# Minibinder mutations against a Chloroflexota nucleic acid-binding protein

The target is a nucleic acid-binding protein from Chloroflexota, or possibly one domain of it.

Target sequence: MSRANSHIPTRTCVICRSKRPKNELLRLVKMPEGTVELDRSGRLNGRGAYICSNCDLLDDTRSNIQVHKSRLTKALKTEIDSSTLTRISKAISSQA

Starting binder: DEEIDRLLDRVQDAKDKAPPEYEKEINKLWALLQAIARTEDPRERERLIREFRRLARQIPPEVIGDFLRAAEELIEAVLRRSS

Computed backbone of the complex, before any changes:
Amino acid sequence: MSRANSHIPTRTCVICRSKRPKNELLRLVKMPEGTVELDRSGRLNGRGAYICSNCDLLDDTRSNIQVHKSRLTKALKTEIDSSTLTRISKAISSQA
Amino acid sequence: DEEIDRLLDRVQDAKDKAPPEYEKEINKLWALLQAIARTEDPRERERLIREFRRLARQIPPEVIGDFLRAAEELIEAVLRRSS
């Protein structure tokens, strides 16, 4: 017997490790061809990970960029370089 | 269609947690499930379901279990809606 599902599930941001309702997070996806994209529909094919919209991926205070790369690499199971971080950060910023 | 979206979310969560050794196979199964949910032709839907199940059997049960349980619930919901 199934219950009606009326709650919003939570997910953990891989950058700041906050637990938030899924609708407050952005999904990044490693596409089958290997590129990492911002998943606007929530249905792109590939391994996904969640981040807060307010996490600054390019903040280099005390080498934070290396930590961000490492955490995303582990979550997406693919190497994340600075050009990828920059492209993703610009995509997030261009959202209204 | 709220039920279909909720079930798709469950399948996606299980897919994102799957071991990376089977990522290519799981991605193909995910694409088949989305096609199953979108297809209106009953004969084509049954063909897609057969292909999904054939490919799923190639993955060890201990790897695919959570994904398969959510996927079969989705398939059943799709079939109920189309009957």

All structures and outcomes here come from computational predictions of the interface, not from measurements.

## 1. W30Q and A31S

This variant comes out far behind the starting binder in the prediction. The binder's W30, on helix 2, normally lies against target R43 and N45, while A31 only grazes N45. After the mutations, the model cannot place the binder reliably. Losing the broad tryptophan ring is a plausible cause, although the serine could contribute.

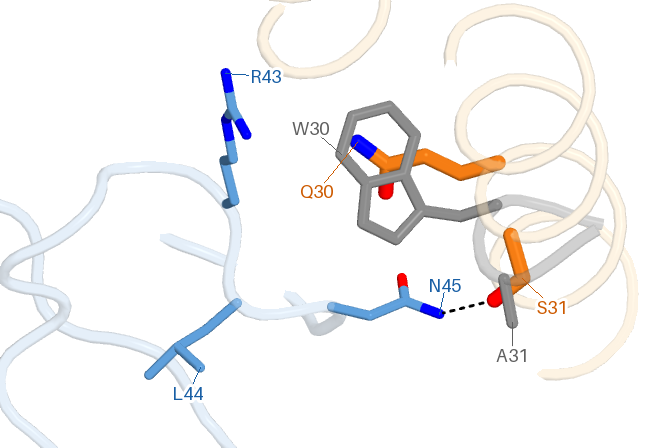
W30Q and A31S near target R43, L44 and N45, with old side chains gray, new ones orange and target residues blue. Throughout, dashed lines are the polar contacts of just the one model drawn; some don't hold up in repeat predictions, and the text doesn't count them.

## 2. R6I and D16V

With R6I and D16V in helix 1, the binder is much less likely to bind, by the model, and has no convincing docked position. Its R6 has no consistent partner, but D16 forms a salt bridge with target R27 and hydrogen bonds involving R47 and the G48 backbone. Valine has no polar side chain and sits poorly in helices, so I suspect D16V more.

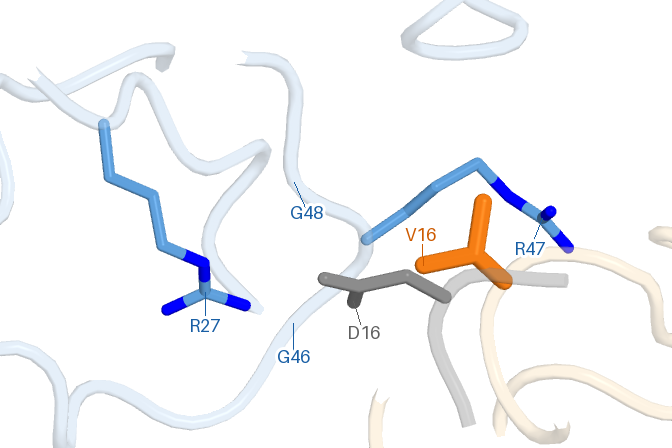
D16V beside target R27, G46, R47 and G48.

## 3. I26L

I26L puts the design far ahead in the prediction and becomes the parent sequence. Neither residue at this helix 2 position makes lasting contact with the target. Elsewhere, the binder's K15 is no longer close to the like charge of target R27. Leucine generally suits helices better than isoleucine and may settle the binder's fold, but that is an inference.

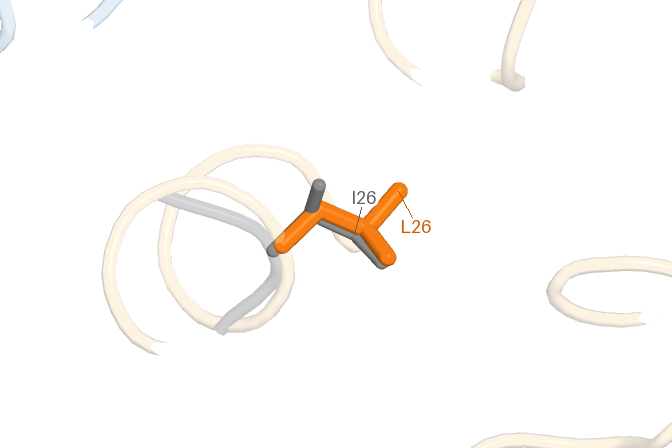
I26L, with no target residue near enough to draw.

## 4. D9E and P19Q

The D9E and P19Q variant falls far behind its parent in the prediction. On helix 1, the binder's D9 forms salt bridges with target K22 and R43, whereas the longer glutamate keeps only K22. Binder L8 and W30 also lose their packing against R43, and D13 against target R11. Loop position 19 just brushes target R47 either way. The extra length may disturb the R43 site, though removing proline could also loosen the loop.

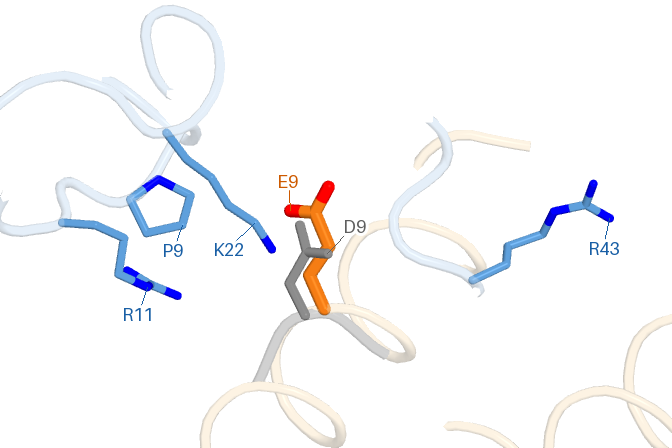
D9E among target P9, R11, K22 and R43.

## 5. K15R and Q34M

Together, K15R and Q34M make binding more likely, by the model, and both join the parent sequence. The helix 1 lysine hydrogen bonds to the backbone of target G46; arginine instead rests against G46 and bonds to N45. On helix 2, methionine gives up glutamine's faint contact with target R43. Binder N27 gains contact with target P32, while D13 loses packing against target R11. This variant alone cannot say which mutation helps.

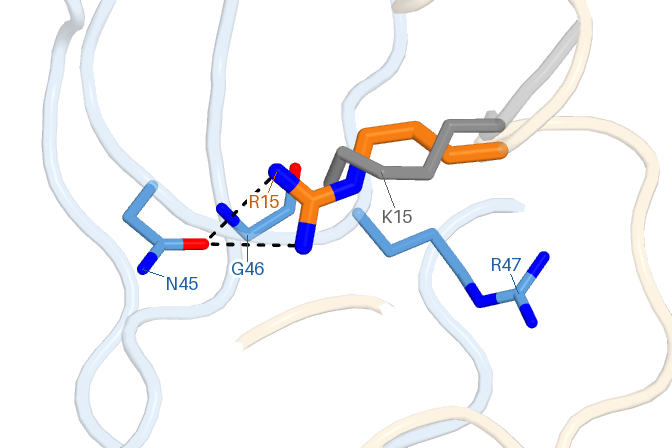
K15R next to target N45, G46 and R47.

## 6. R6L and R15K

Pairing R6L with R15K leaves the prediction about level, so the parent stays. Leucine lies against target H7 as arginine does, and lysine hydrogen bonds to both target N45 and the G46 backbone. Binder Q12 gains a hydrogen bond to target Y50 and D13 regains its R11 packing, while N27 leaves target P32. These exchanges may simply offset each other.

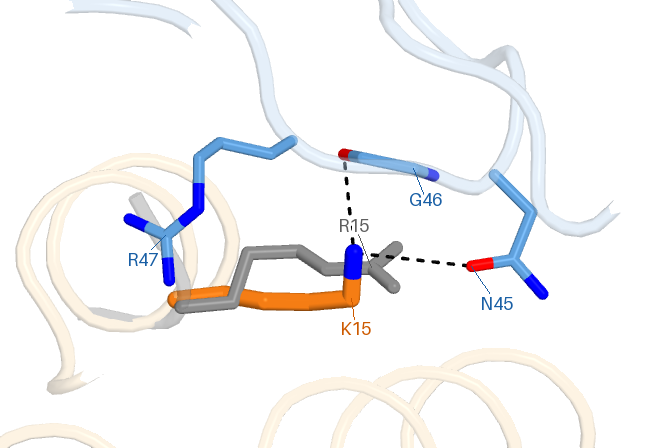
R15K alongside target N45, G46 and R47.

## 7. D5N and R6K

The model sees little difference with D5N and R6K, and neither is kept. Asparagine preserves the binder's backbone-mediated hydrogen bond with target R43 but cannot form the aspartate's salt bridge. Lysine drops the contact with target H7. Both lost interactions appear dispensable at this end of helix 1.

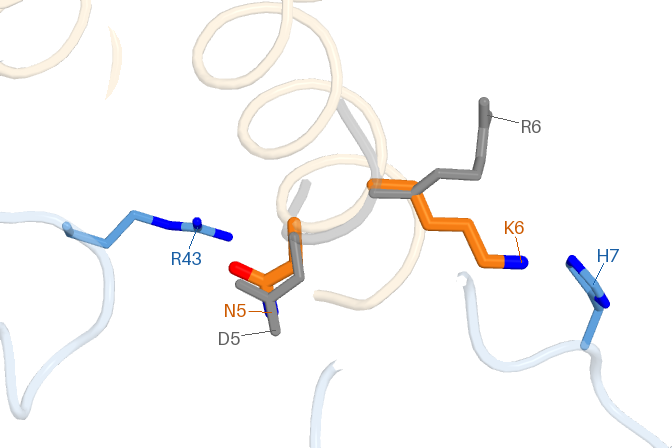
D5N and R6K near target H7 and R43.

## 8. E23D

On its own, E23D is roughly even with the parent in the prediction and is not adopted. The helix 2 glutamate forms salt bridges with target K30 and R47, while the shorter aspartate reaches only R47. That suggests the K30 pairing adds little.

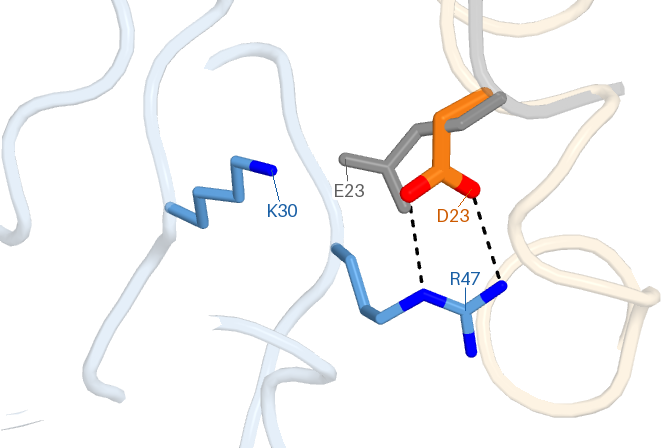
E23D with target K30 and R47.

## 9. D9Y

D9Y comes out behind in the prediction. The tyrosine ring settles against target P9 and K22, but the salt bridges to K22 and R43 disappear, as does binder D5's backbone hydrogen bond with R43. Added surface apparently does not make up for losing a compact polar group between these basic residues.

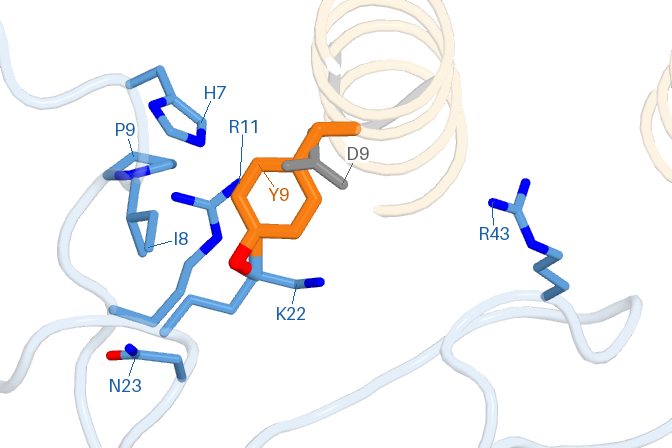
D9Y amid target residues including P9, R11, K22 and R43.

## 10. R15K

Restoring lysine with R15K makes no real difference to the prediction, so the parent keeps arginine. Both side chains hydrogen bond to target N45, and lysine bonds to the G46 backbone where arginine rests against that residue. Because this undoes half of variant 5 without a clear cost, Q34M probably supplies that gain, though its contacts do not explain how.

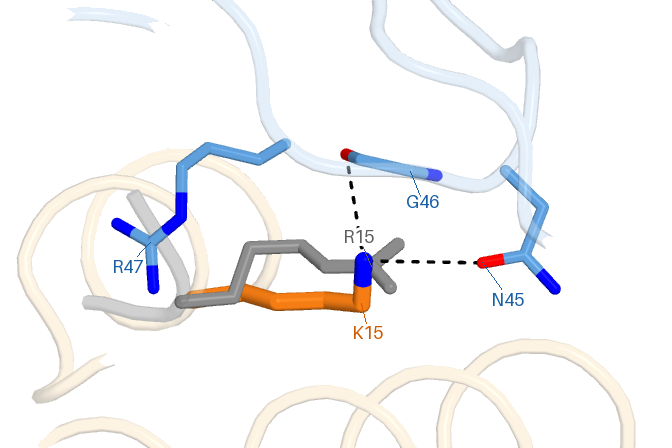
R15K by target N45, G46 and R47.

## 11. R15H and E23D

Combining R15H with E23D moves the design ahead in the prediction, making this the new parent sequence. Histidine stays against target G46 but gives up the N45 hydrogen bond. Aspartate loses target K30, while both pairing with R47 and nestling against it. Binder D13 recovers its packing with target R11, and D16 loses its salt bridge to target R27.

Since E23D alone is neutral, the gain points to histidine or to the combination. A shorter, mostly uncharged residue may sit more comfortably on this arginine-rich surface.

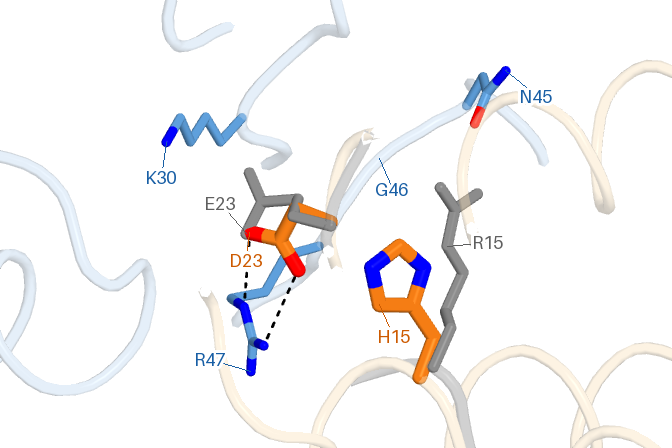
R15H and E23D near target K30, N45, G46 and R47.

## 12. E2D and P20K

E2D with P20K is far less likely to bind, by the model, which finds no dependable arrangement for the complex. The binder's E2 makes no regular contact, whereas P20, in the loop between helices 1 and 2, rests against target K77. Lysine there would remove proline's rigidity and bring like charges together, making it the likelier culprit.

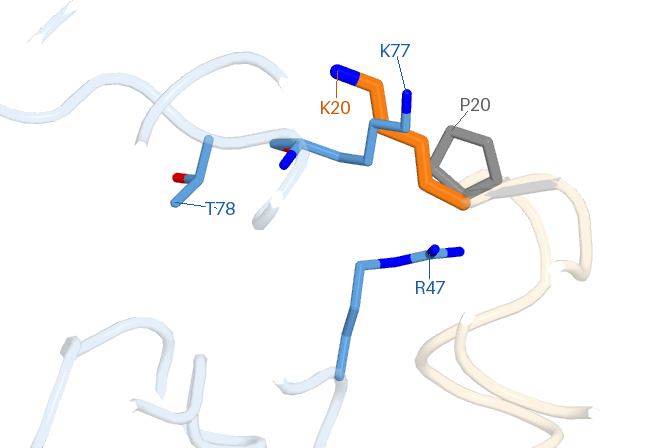
P20K laid onto the parent's pose, near target R47, K77 and T78.

## 13. D9N and D13Y

The prediction holds about steady for D9N and D13Y, leaving the parent unchanged. Asparagine loses the salt bridges but still lies against target K22, hydrogen bonds to R43, and adds P9 contact and a backbone hydrogen bond with R11. Tyrosine leans on target R11 as aspartate does. Unless the tyrosine masks a loss, binder position 9 needs a short polar group more than a charge.

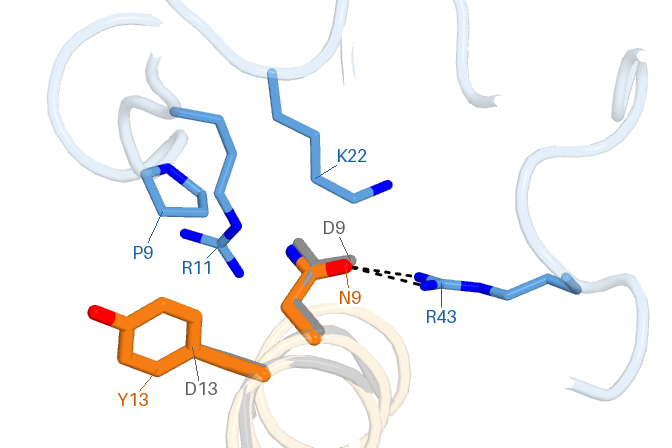
D9N and D13Y around target P9, R11, K22 and R43.

## 14. D9Q and W30Q

This pair lands far behind in the prediction. The binder's Q9 hydrogen bonds to target K22 but lets go of R43. Q30 only skims target N45, losing tryptophan's packing and its hydrogen bond to the R43 backbone. Binder D5 and L8 also release R43, and Q12 shifts from target G42 to R27 and G46. The grip around R43 largely unravels, though the blame cannot be divided between the mutations.

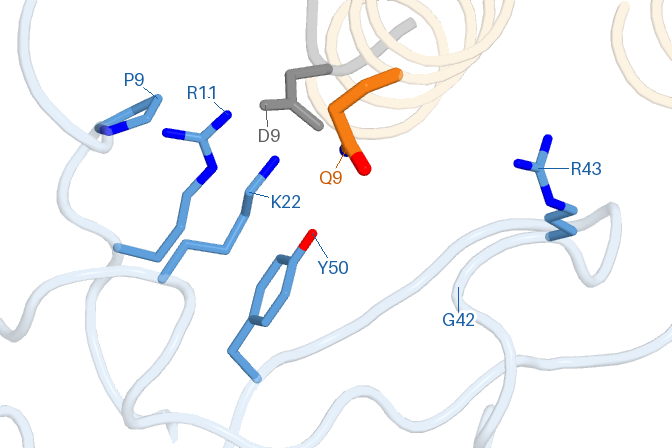
D9Q among target P9, R11, K22, G42, R43 and Y50.

## 15. D16E and D23W

By the model, D16E plus D23W makes binding much less likely, with no trustworthy placement of the binder. In the parent, D16 fits against target G48 and hydrogen bonds with R47 and G48, while D23 pairs with R47. Glutamate may put its acid group out of register, and tryptophan replaces a salt bridge with bulk. Either could upset this patch.

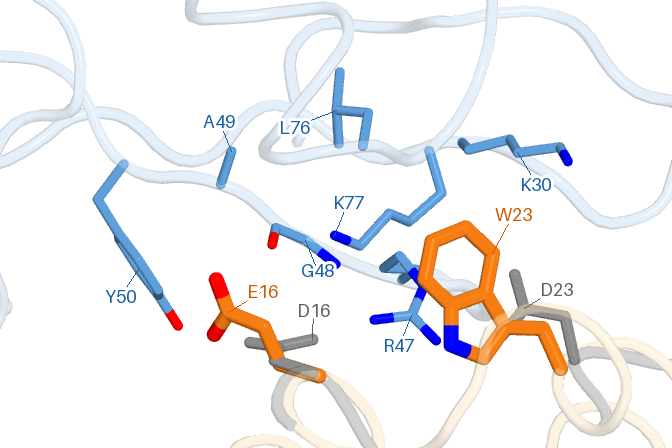
D16E and D23W laid onto the parent's pose, near target residues including K30, R47 and G48.

## 16. D16F

D16F finishes about level in the prediction and is not carried forward. Phenylalanine keeps the backbone hydrogen bond with target R47 and trades the G48 interactions for contact with A75. Binder H15 gains packing against target R47, while D9 and D13 lose theirs against target K22 and R11. An acid is evidently optional at position 16, perhaps because the ring finds compensating nonpolar surface.

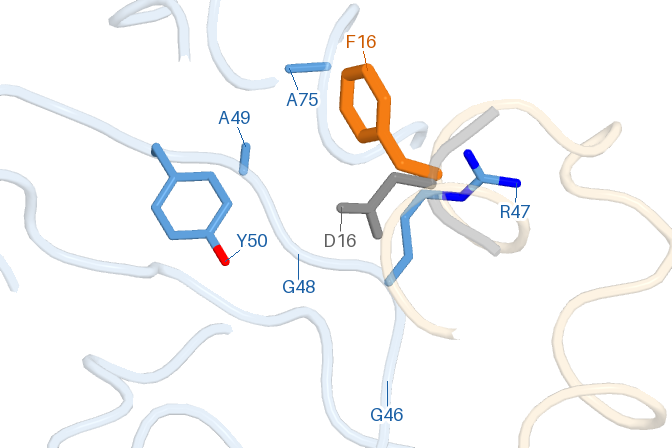
D16F near target residues including R47, G48, Y50 and A75.

## 17. E2I and R6N

Little changes in the prediction with E2I and R6N, so the parent stands. Binder position 2 stays clear of the target, and N6 makes only glancing contact with target H7, where this parent's arginine has no stable partner. The start of helix 1 looks peripheral.

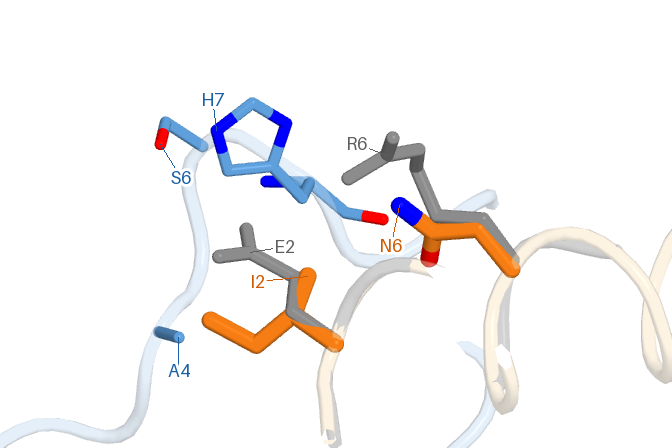
E2I and R6N near target A4, S6 and H7.

## 18. A18E and P20I

The loop mutations A18E and P20I put the variant behind in the prediction. The binder's E18 retains alanine's backbone hydrogen bond with target R47, and I20 touches target K77 as proline does. The contacts therefore do not explain the drop; a change in the loop's preferred shape is one possibility.

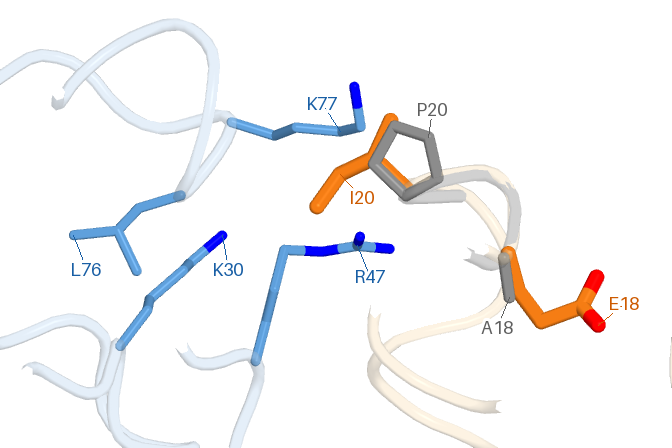
A18E and P20I near target K30, R47, L76 and K77.

## 19. D13H

D13H is about as likely to bind as its parent, by the model, and is not kept. Histidine rests against target R11 just as aspartate and tyrosine do, suggesting that this helix 1 position tolerates varied chemistry.

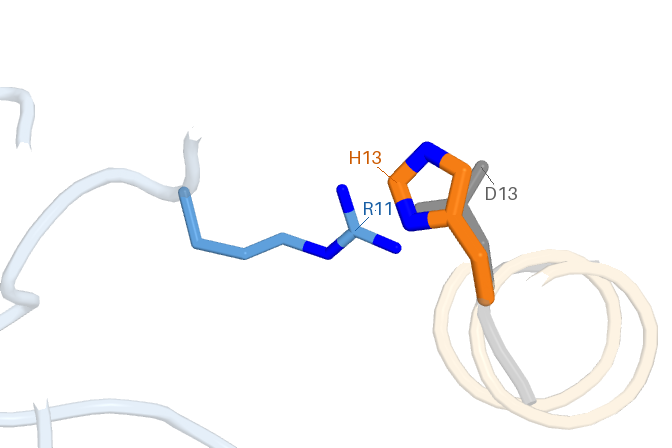
D13H beside target R11.

## What the target wants from a binder

The best design overall is variant 11, which carries K15H, E23D, I26L and Q34M. It comes out far ahead of the starting binder in the prediction, with a confidently modelled interface.

Final binder: DEEIDRLLDRVQDAHDKAPPEYDKELNKLWALLMAIARTEDPRERERLIREFRRLARQIPPEVIGDFLRAAEELIEAVLRRSS

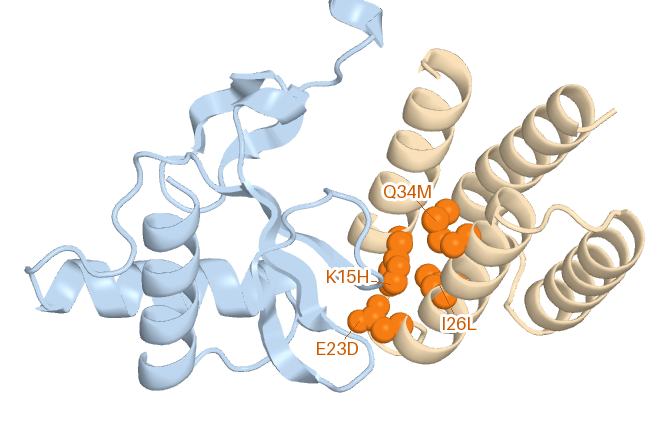
The final complex, with the target pale blue, the binder pale orange and the changed side chains as orange spheres.

The predictions favor a binder that wraps the target's stretch from G42 to G48. Binder D5, L8, D9, Q12 and W30 surround target R43, while N27 and W30 cover N45. Keep a short polar side chain at binder position 9, between target K22 and R43. Keep tryptophan at 30 too, since both variants with glutamine there fall far behind, although neither changes it alone.

Around target G46 to G48, the model favors histidine at binder position 15 together with aspartate at 23, facing R47. Position 16 accepts aspartate or phenylalanine. Leucine at 26, and probably methionine at 34, help without steady contact with the target, while positions 2, 6 and 13 accept several side chains.

The predictions argue against longer or bulkier residues at binder position 9. With less certainty, because these mutations come in pairs, they also discourage valine or glutamate at 16, tryptophan at 23, and replacing the loop prolines at 19 and 20, especially with a positive charge beside target K77.